# Nanobody mutations against a prophage transcriptional regulator

The target, a prophage transcriptional regulator from Betaproteobacteria (possibly one domain of it): MPHDEYVLVPRLAVKASAGNGKLVWQVDEKGQRQAFRKAWLERLGMKPEYAATIVADGMSMAPRIEDGDSLVVNYKEHTIASGKVYVFTFAYELFIKRLYRGTDAVRVVSDNPDKSRYPDWQIPAERLNDLTVIARVVAVSGAI

The starting binder, a 112-residue nanobody: EVQLVESGGGLVQAGGSLRLSCVASGITLANKLNAWYRQPPGNERDWVATILRGVAFYADSVKGRFTVSRDNAKNTLYLQMNSLEPEDTATYYCWDYDNAIWGQGTLVTVSS

The two are predicted to dock like this:
């Protein structure tokens, strides 16, 4: 008898809306899927059906996340827990960053220690209506 | 090739105003994330203001006194600084998110 099942995890697609240029996102059911063991996804603390993948772009989250890495995300998790990595949109741009929720702002942190290139910034409370959390990043897979 | 060049810094008395400019070459600033940071003498570089697609936002310490804007035709980012205080004394840098580059900075000194 098989011990574990595999889940075919879809890609998370993000594109500009017609009209106002606002980013929209959806699970891409027609694209390539990536197989993961169901038990592994469950050990990451999410239902396997909430899993999607997205490809990282750039080195701002290095060394843990590098350009071209495949990220496993929980696209049903939209609440900011401080110190976690999120896929989000802000002012019609897509970001993958570590977020810290403060009383009056969300601090946006690039994990790359080169702060001369990747400084921290923040989204103040009055602009949080321009912030949409899409998913939490739960795992990274890529070449070493 | 890709450069950001700040200008407009100088010595000003408290309560005064300055306008900083950041001219970009080799890249286009329109609809991009651009920001101003400042580094007070002997301190870390602190975030001041950001503009992204015409959405502007500010650190609490400068809110209501500073205005960030961009002239896309001149490929230039601006920081209008009003009601300057001695605590605003710093080297001011512009930053481009997409290319992860800084200008060389322009010094602002606010005297009492």
């Amino acid at each position: 008898m098989p011990h574990d099942e595999y889940v075919l995890v879809p890609r998370l697609a993000v594109k500009a809306s017609a009209g106002n240029g606002k980013l929209v996102w959806q699970v891409d059911e027609k694209g390539q899927r990536q197989a993961f063991r169901k038990a592994w996804l469950e050990r990451l603390g999410m239902k396997p059906e909430y899993a999607a993948t997205i490809v990282a772009d750039g080195m701002s989250m290095a060394p843990r996340i590098e350009d071209g890495d495949s990220l496993v995300v929980n696209y049903k998790e939209h609440t900011i827990a401080s110190g976690k990595v999120y896929v989000f949109t802000f002012a019609y741009e897509l970001f993958i960053k570590r977020l810290y929720r403060g009383t009056d702002a969300v601090r946006v942190v690039s994990d790359n220690p080169d702060k001369s290139r990747y400084p921290d910034w923040q989204i103040p409370a009055e602009r949080l209506n321009d912030l949409t959390v899409i998913a939490r990043v739960v795992a990274v897979s890529g070449a070493i | 090739e890709v450069q950001l060049v700040e200008s407009g810094g100088g010595l000003v008395q408290a309560g005064g105003s300055l306008r900083l400019s950041c001219v970009a070459s080799g890249i286009t600033l329109a609809n991009k994330l651009n920001a101003w940071y400042r580094q007070p003498p002997g301190n870390e570089r602190d975030w001041v203001a950001t503009i992204l697609r015409g959405v502007a936002f500010y650190a609490d310490s400068v809110k209501g006194r500073f205005t960030v804007s961009r002239d896309n035709a001149k490929n230039t980012l601006y920081l209008q600084m009003n009601s300057l205080e001695p605590e605003d004394t710093a080297t001011y840098y512009c930053w481009d998110y997409d290319n992860a580059i800084w200008g060389q900075g322009t010094l602002v000194t606010v005297s009492s």

The site combined strand residues of the target (Phe90, Glu93, Phe95, Trp121) with loops around Ala91 and Pro119 and a short helix carrying Glu126 and Arg127. The nanobody's CDR2 lay across Phe90 to Phe95 and reached the helix, while CDR3 and framework residues met the stretch from Ser116 to Gln122. Numbering runs sequentially along each chain, not by an antibody scheme.

All structures and all effects on binding described here were computed, not measured. Mutations were always made in the binder, on the current lead, meaning the best design up to that point.

## Trial 1: F57R and Y58F

With F57R and Y58F in CDR2, the design scored below the start. Phe57 had rested against the target's Phe90, Trp121, Pro124 and Arg127, whereas Tyr58 only grazed Pro124. The variant could not be placed reliably. A positive charge in a largely hydrophobic patch beside an arginine was the likelier problem, though the mutations were not separated.

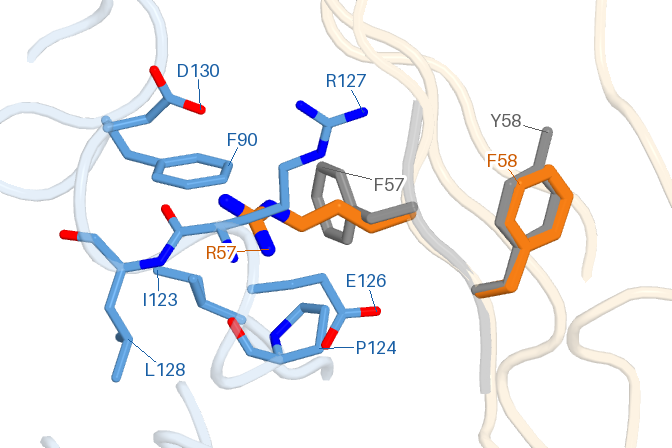
F57R and Y58F laid onto the earlier pose near the target's Phe90, Pro124 and Arg127, with old side chains gray, new ones orange and target residues blue. Here and below, any dashes link polar atoms that lie close in one sampled model; the text follows the consensus of the predictions, so the two can differ.

## Trial 2: R53S and V55T

R53S with V55T also underperformed the start in silico. Arg53 had lain against the target's Tyr92 and formed a salt bridge with Glu93, while Val55 touched Ala91 and Arg127. No dependable pose emerged. Serine's short reach or threonine's added polarity could have been responsible.

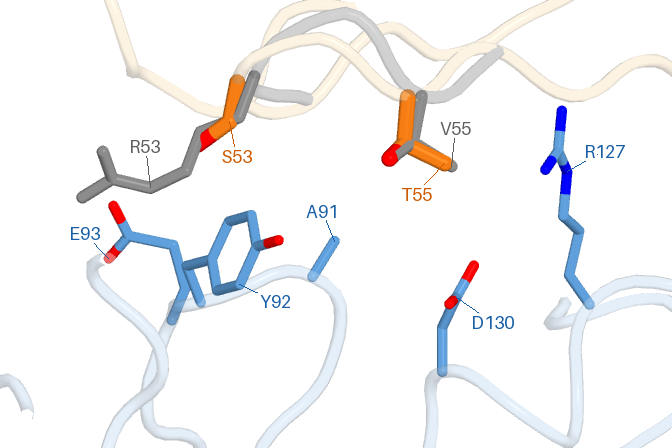
R53S and V55T beside the target's Ala91, Tyr92, Glu93 and Arg127.

## Trial 3: L33M and R53N

The modelled interaction became much stronger with L33M and R53N, and this design became the current lead. In CDR1, Met33 kept leucine's contacts with the target's Phe95 and Trp121. Asn53 exchanged the salt bridge for hydrogen bonds to Glu93 and the backbone of Ala91. A short amide plausibly fitted this turn more closely than a long, flexible arginine, but the gain belonged to the pair.

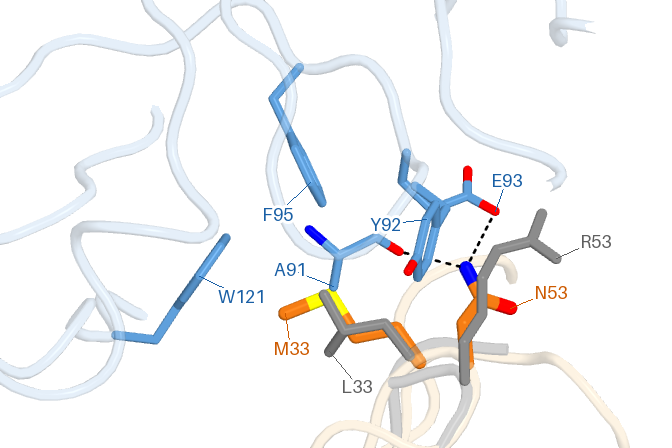
R53N and L33M with the target's Ala91, Glu93, Phe95 and Trp121.

## Trial 4: N53G and Y97L

Combining N53G with Y97L scored far below the current lead. Glycine removed the amide that bonded to the target's Ala91 and Glu93, and leucine replaced a CDR3 ring that had leaned on the target's Phe95 and Lys97. The pose became uncertain, so the new contacts could not be read.

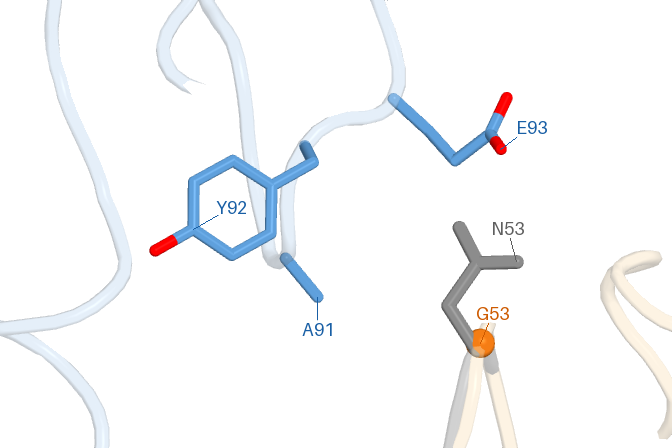
N53G next to the target's Ala91, Tyr92 and Glu93.

## Trial 5: A56N and F57Y

A56N and F57Y made the modelled interaction much weaker, leaving no trustworthy pose. Ala56 had hydrogen-bonded through its backbone to the target's Arg127, and Phe57 had sat among Phe90, Trp121 and Pro124. A larger residue at 56 may have disturbed the loop, or tyrosine's hydroxyl may have lacked room or a partner.

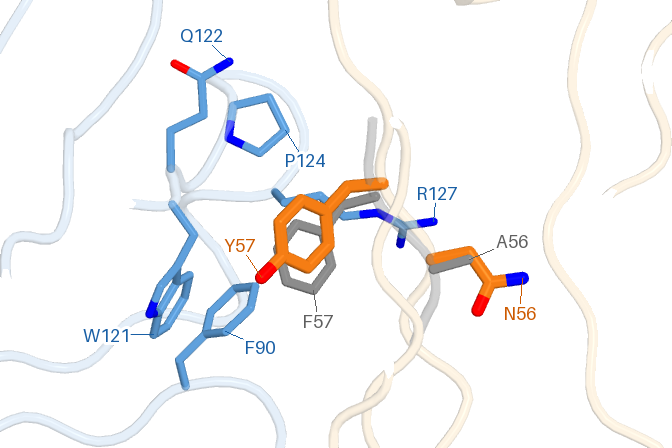
F57Y and A56N near the target's Phe90, Trp121, Pro124 and Arg127.

## Trial 6: L52F and Y97F

The variant carrying L52F and Y97F underperformed badly in silico. Phe52 kept leucine's contacts with the target's Ala91 and Glu93 but lost Phe95, and the binder's Phe97 moved from Phe95 and Lys97 to Trp121. Asn53 also lost its bond to the Ala91 backbone, suggesting that the bulkier ring next door had displaced CDR2.

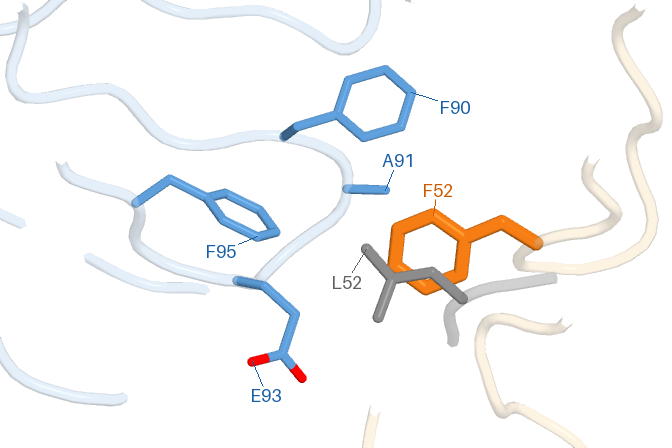
L52F among the target's Phe90, Ala91, Glu93 and Phe95.

## Trial 7: Y58N

Y58N alone scored above the current lead and replaced it. Tyrosine had brushed the target's Pro124, and asparagine lightly touched both Pro124 and Glu126. Farther away, the binder's Trp95 gained contact with the target's Arg117, and Tyr97 formed a hydrogen bond to the target's Lys97. A smaller polar residue at this edge may have let the nanobody settle better.

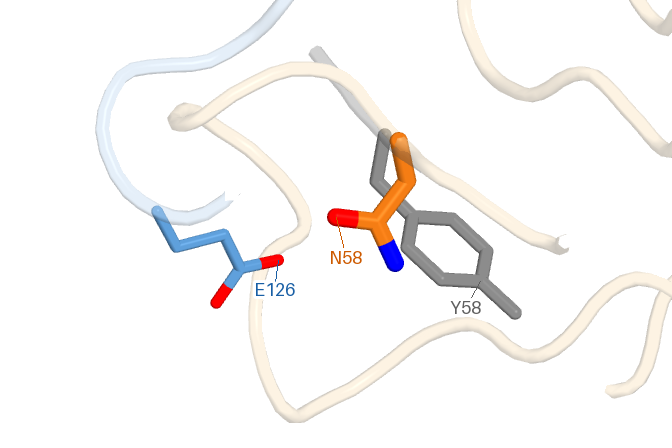
Y58N near the target's Glu126.

## Trial 8: N58H

N58H left the modelled interaction essentially unchanged, so Asn58 stayed. Histidine skimmed the target's Pro124 but no longer reached Glu126. That faint contact therefore seemed dispensable, and the position tolerated either modest polar side chain.

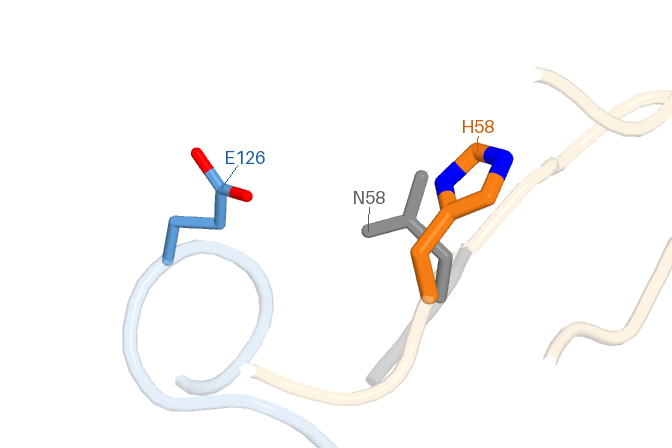
N58H near the target's Glu126.

## Trial 9: A30G and Y97F

Together, A30G and Y97F outperformed the current lead in silico, and both were carried forward. Position 30 in CDR1 had no lasting target contact before or after. Phe97 gave up tyrosine's hydrogen bond to the target's Lys97 without finding a steady replacement, and some packing elsewhere disappeared, including Met33 against the target's Phe95. The contacts did not explain the gain.

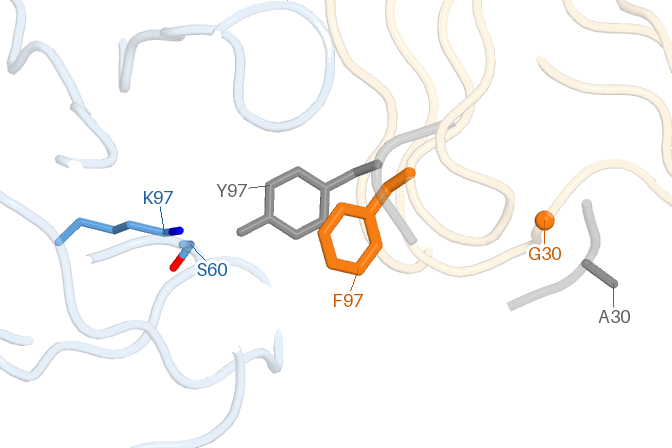
Y97F and A30G, shown with the target's Ser60 and Lys97.

## Trial 10: M33W and W95E

M33W with W95E scored far below the current lead. Met33 had rested on the target's Trp121, and the binder's Trp95 on Pro119. The variant had no reliable pose. Tryptophan may have crowded position 33, while glutamate substituted a charge for a broad ring well suited to covering proline.

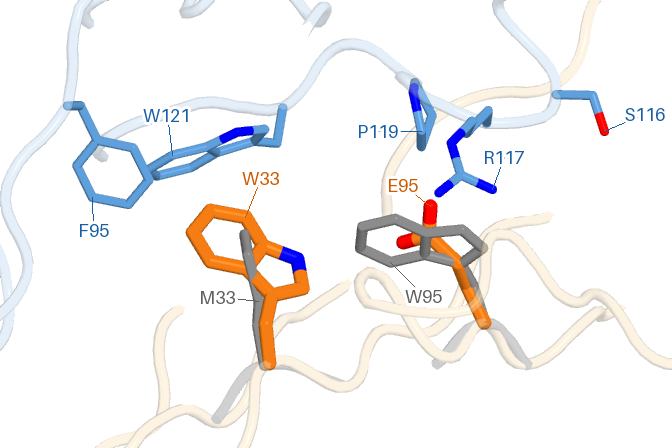
M33W and W95E laid onto the earlier pose beside the target's Phe95, Pro119 and Trp121.

## Trial 11: L52F and V55I

The modelled interaction weakened with L52F and V55I. Phe52 added the target's Phe90 and Glu93 to leucine's contacts with Ala91 and Phe95. Ile55 kept Ala91 but traded Tyr92 for Arg127 and Asp130. Between them, Asn53 lost its hydrogen bond to Glu93, so the extra bulk apparently came at the expense of polar fit.

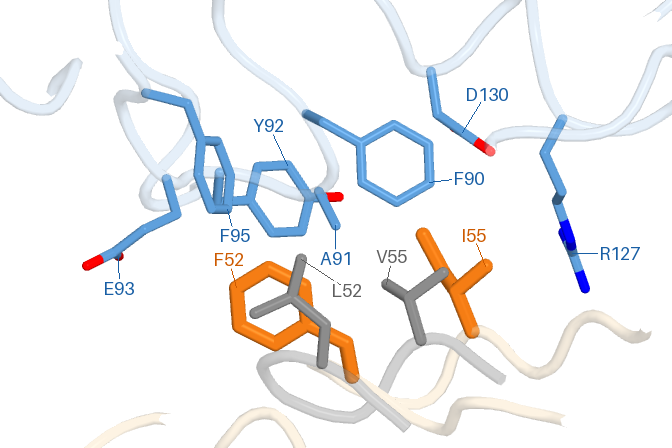
L52F and V55I with the target's Phe90, Ala91, Glu93, Arg127 and Asp130.

## Trial 12: V55E and F57M

V55E and F57M underperformed the current lead by a wide margin in silico. Glu55 abandoned valine's packing on the target's Ala91 and Tyr92 and only grazed Arg127, forming no salt bridge. Met57 retained phenylalanine's partners and added Arg127, yet Leu52 lost the target's Phe95 and Asn53 its bond to Glu93. Either the new charge or the missing rigid ring could have loosened CDR2.

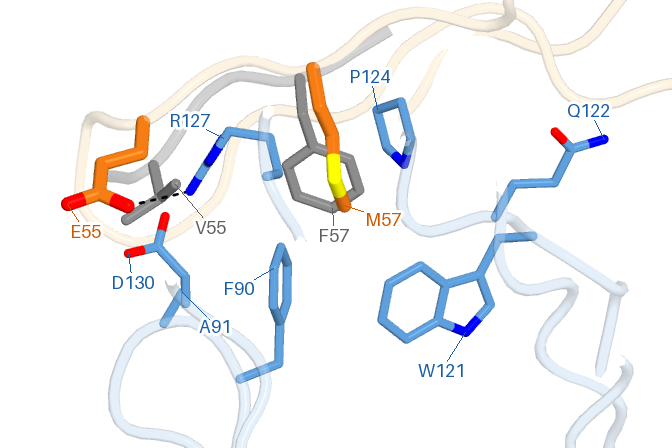
F57M and V55E near the target's Phe90, Ala91, Trp121, Pro124 and Arg127.

## Trial 13: L52D

On its own, L52D made the modelled interaction far weaker. Leucine had covered the target's Ala91 and Phe95, and with aspartate no convincing pose was found. A carboxylate probably suited neither that nonpolar surface nor the negative charge of the target's nearby Glu93.

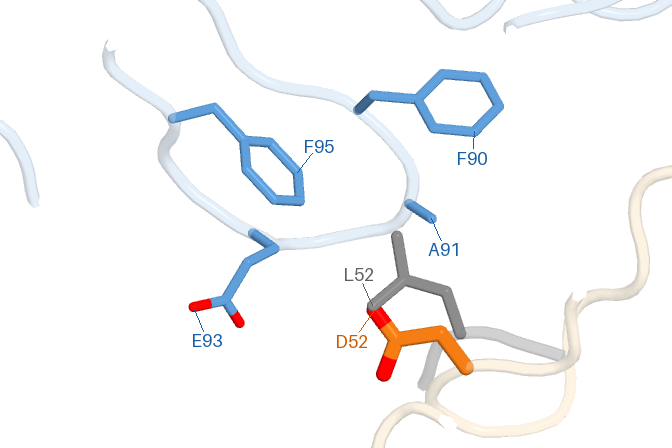
L52D laid onto the earlier pose among the target's Phe90, Ala91, Glu93 and Phe95.

## Trial 14: N53Y

N53Y scored far below the current lead. Like asparagine, tyrosine touched the target's Tyr92 and hydrogen-bonded to Glu93, but it lacked the bond to the Ala91 backbone. The binder's Val55 also shifted from Tyr92 toward Arg127. Reaching Glu93 was evidently not enough.

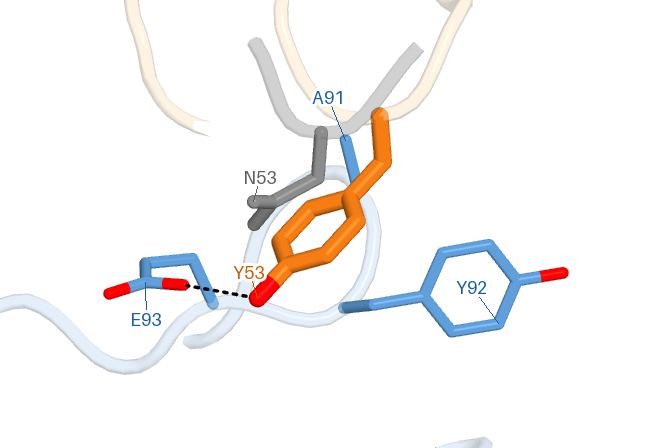
N53Y against the target's Ala91, Tyr92 and Glu93.

## Trial 15: N53G

With N53G alone, the modelled interaction weakened sharply. Glycine kept none of asparagine's contacts with the target's Ala91, Tyr92 and Glu93, and Val55 again left Tyr92 for Arg127. Since both enlarging and removing the side chain were costly, the amide's particular geometry seemed to matter.

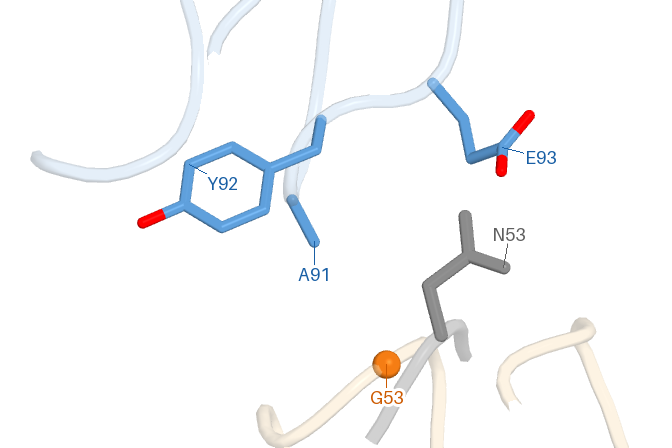
N53G beside the target's Ala91, Tyr92 and Glu93.

## Trial 16: N53R and A100V

N53R paired with A100V underperformed in silico. Arginine restored the original salt bridge to the target's Glu93 and stayed on Tyr92, but lost the Ala91 backbone bond. In CDR3, Val100 pressed on the target's Arg117, which alanine had hardly reached. Neither new contact prevented the decline, consistent with the backbone bond being more valuable.

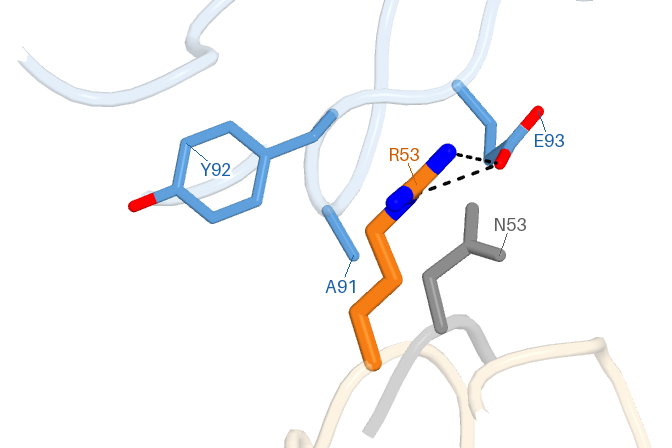
N53R with the target's Ala91, Tyr92 and Glu93.

## Trial 17: N53R and N58Y

Restoring the starting residues through N53R and N58Y scored far below the current lead. Arg53 again formed a salt bridge with the target's Glu93 without bonding to Ala91, while Tyr58 brushed Pro124 and lost Glu126. Both reversions may have contributed, as each undid a mutation from an earlier gain.

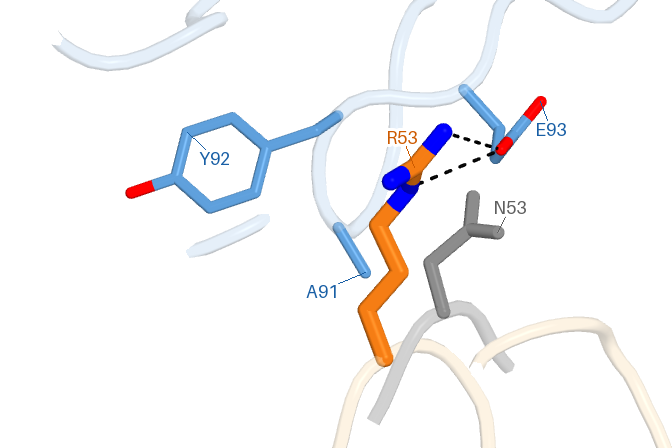
N53R facing the target's Ala91, Tyr92 and Glu93.

## Trial 18: N58Y and D98K

The modelled interaction was much weaker with N58Y and D98K. Tyr58 kept only a light touch on the target's Pro124, and position 98 in CDR3 had no persistent contact as aspartate or lysine. Val55 once more slid from the target's Tyr92 toward Arg127. The direction agreed with trial 7, but these small contact changes did not account for the size of the loss.

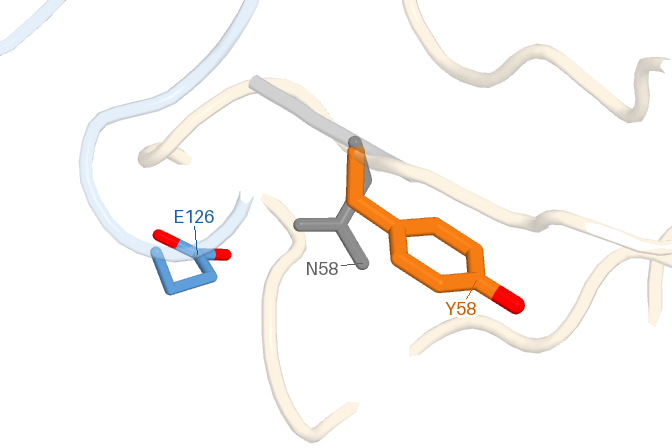
N58Y near the target's Glu126.

## The final design

The best design came from trial 9 and carried A30G, L33M, R53N, Y58N and Y97F. It scored far above the start, with a confidently predicted interface.

Its sequence: EVQLVESGGGLVQAGGSLRLSCVASGITLGNKMNAWYRQPPGNERDWVATILNGVAFNADSVKGRFTVSRDNAKNTLYLQMNSLEPEDTATYYCWDFDNAIWGQGTLVTVSS

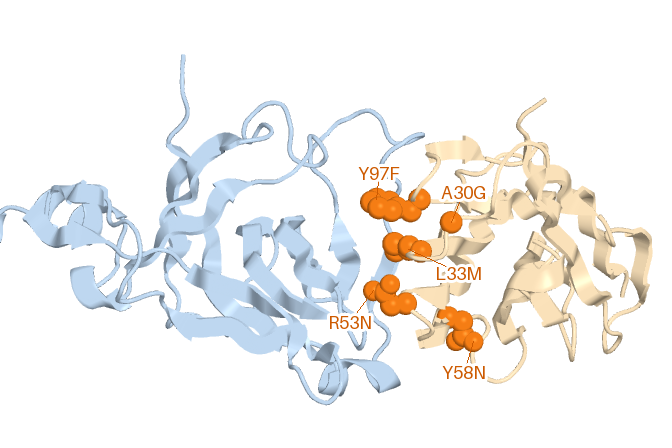
The final complex, with the target pale blue, the binder pale orange and side chains that differ from the start as orange spheres.

## What this target wants from a binder

The predictions favored a closely fitted CDR2. The clearest preference was for asparagine at binder position 53, hydrogen-bonded to the target's Glu93 and Ala91 backbone. Around it, they favored medium-sized hydrophobic residues, Leu52 on Ala91 and Phe95 and Val55 on Ala91 and Tyr92. Ala56 bonded through its backbone to Arg127, and Phe57 sat among Phe90, Trp121 and Pro124, though positions 55 to 57 were changed only in pairs. At 58, asparagine was preferred to tyrosine, and histidine did about as well.

Beyond CDR2, the binder's Met33 and Trp47 covered the target's Trp121, its Tyr37, Trp95 and Trp102 gathered around Pro119, and its Lys32 formed a salt bridge with Glu93. Of these, only positions 33 and 95 were varied. Gly30 and Phe97 were favored together, for no clear structural reason.

The predictions argued against aspartate at 52 and glycine or tyrosine at 53. Less directly, they disfavored arginine at 53, extra bulk at 52, and charges in place of the hydrophobic residues at 55, 57 and 95. Added packing or a salt bridge did not bring a predicted gain when it cost the hydrogen bonding of Asn53.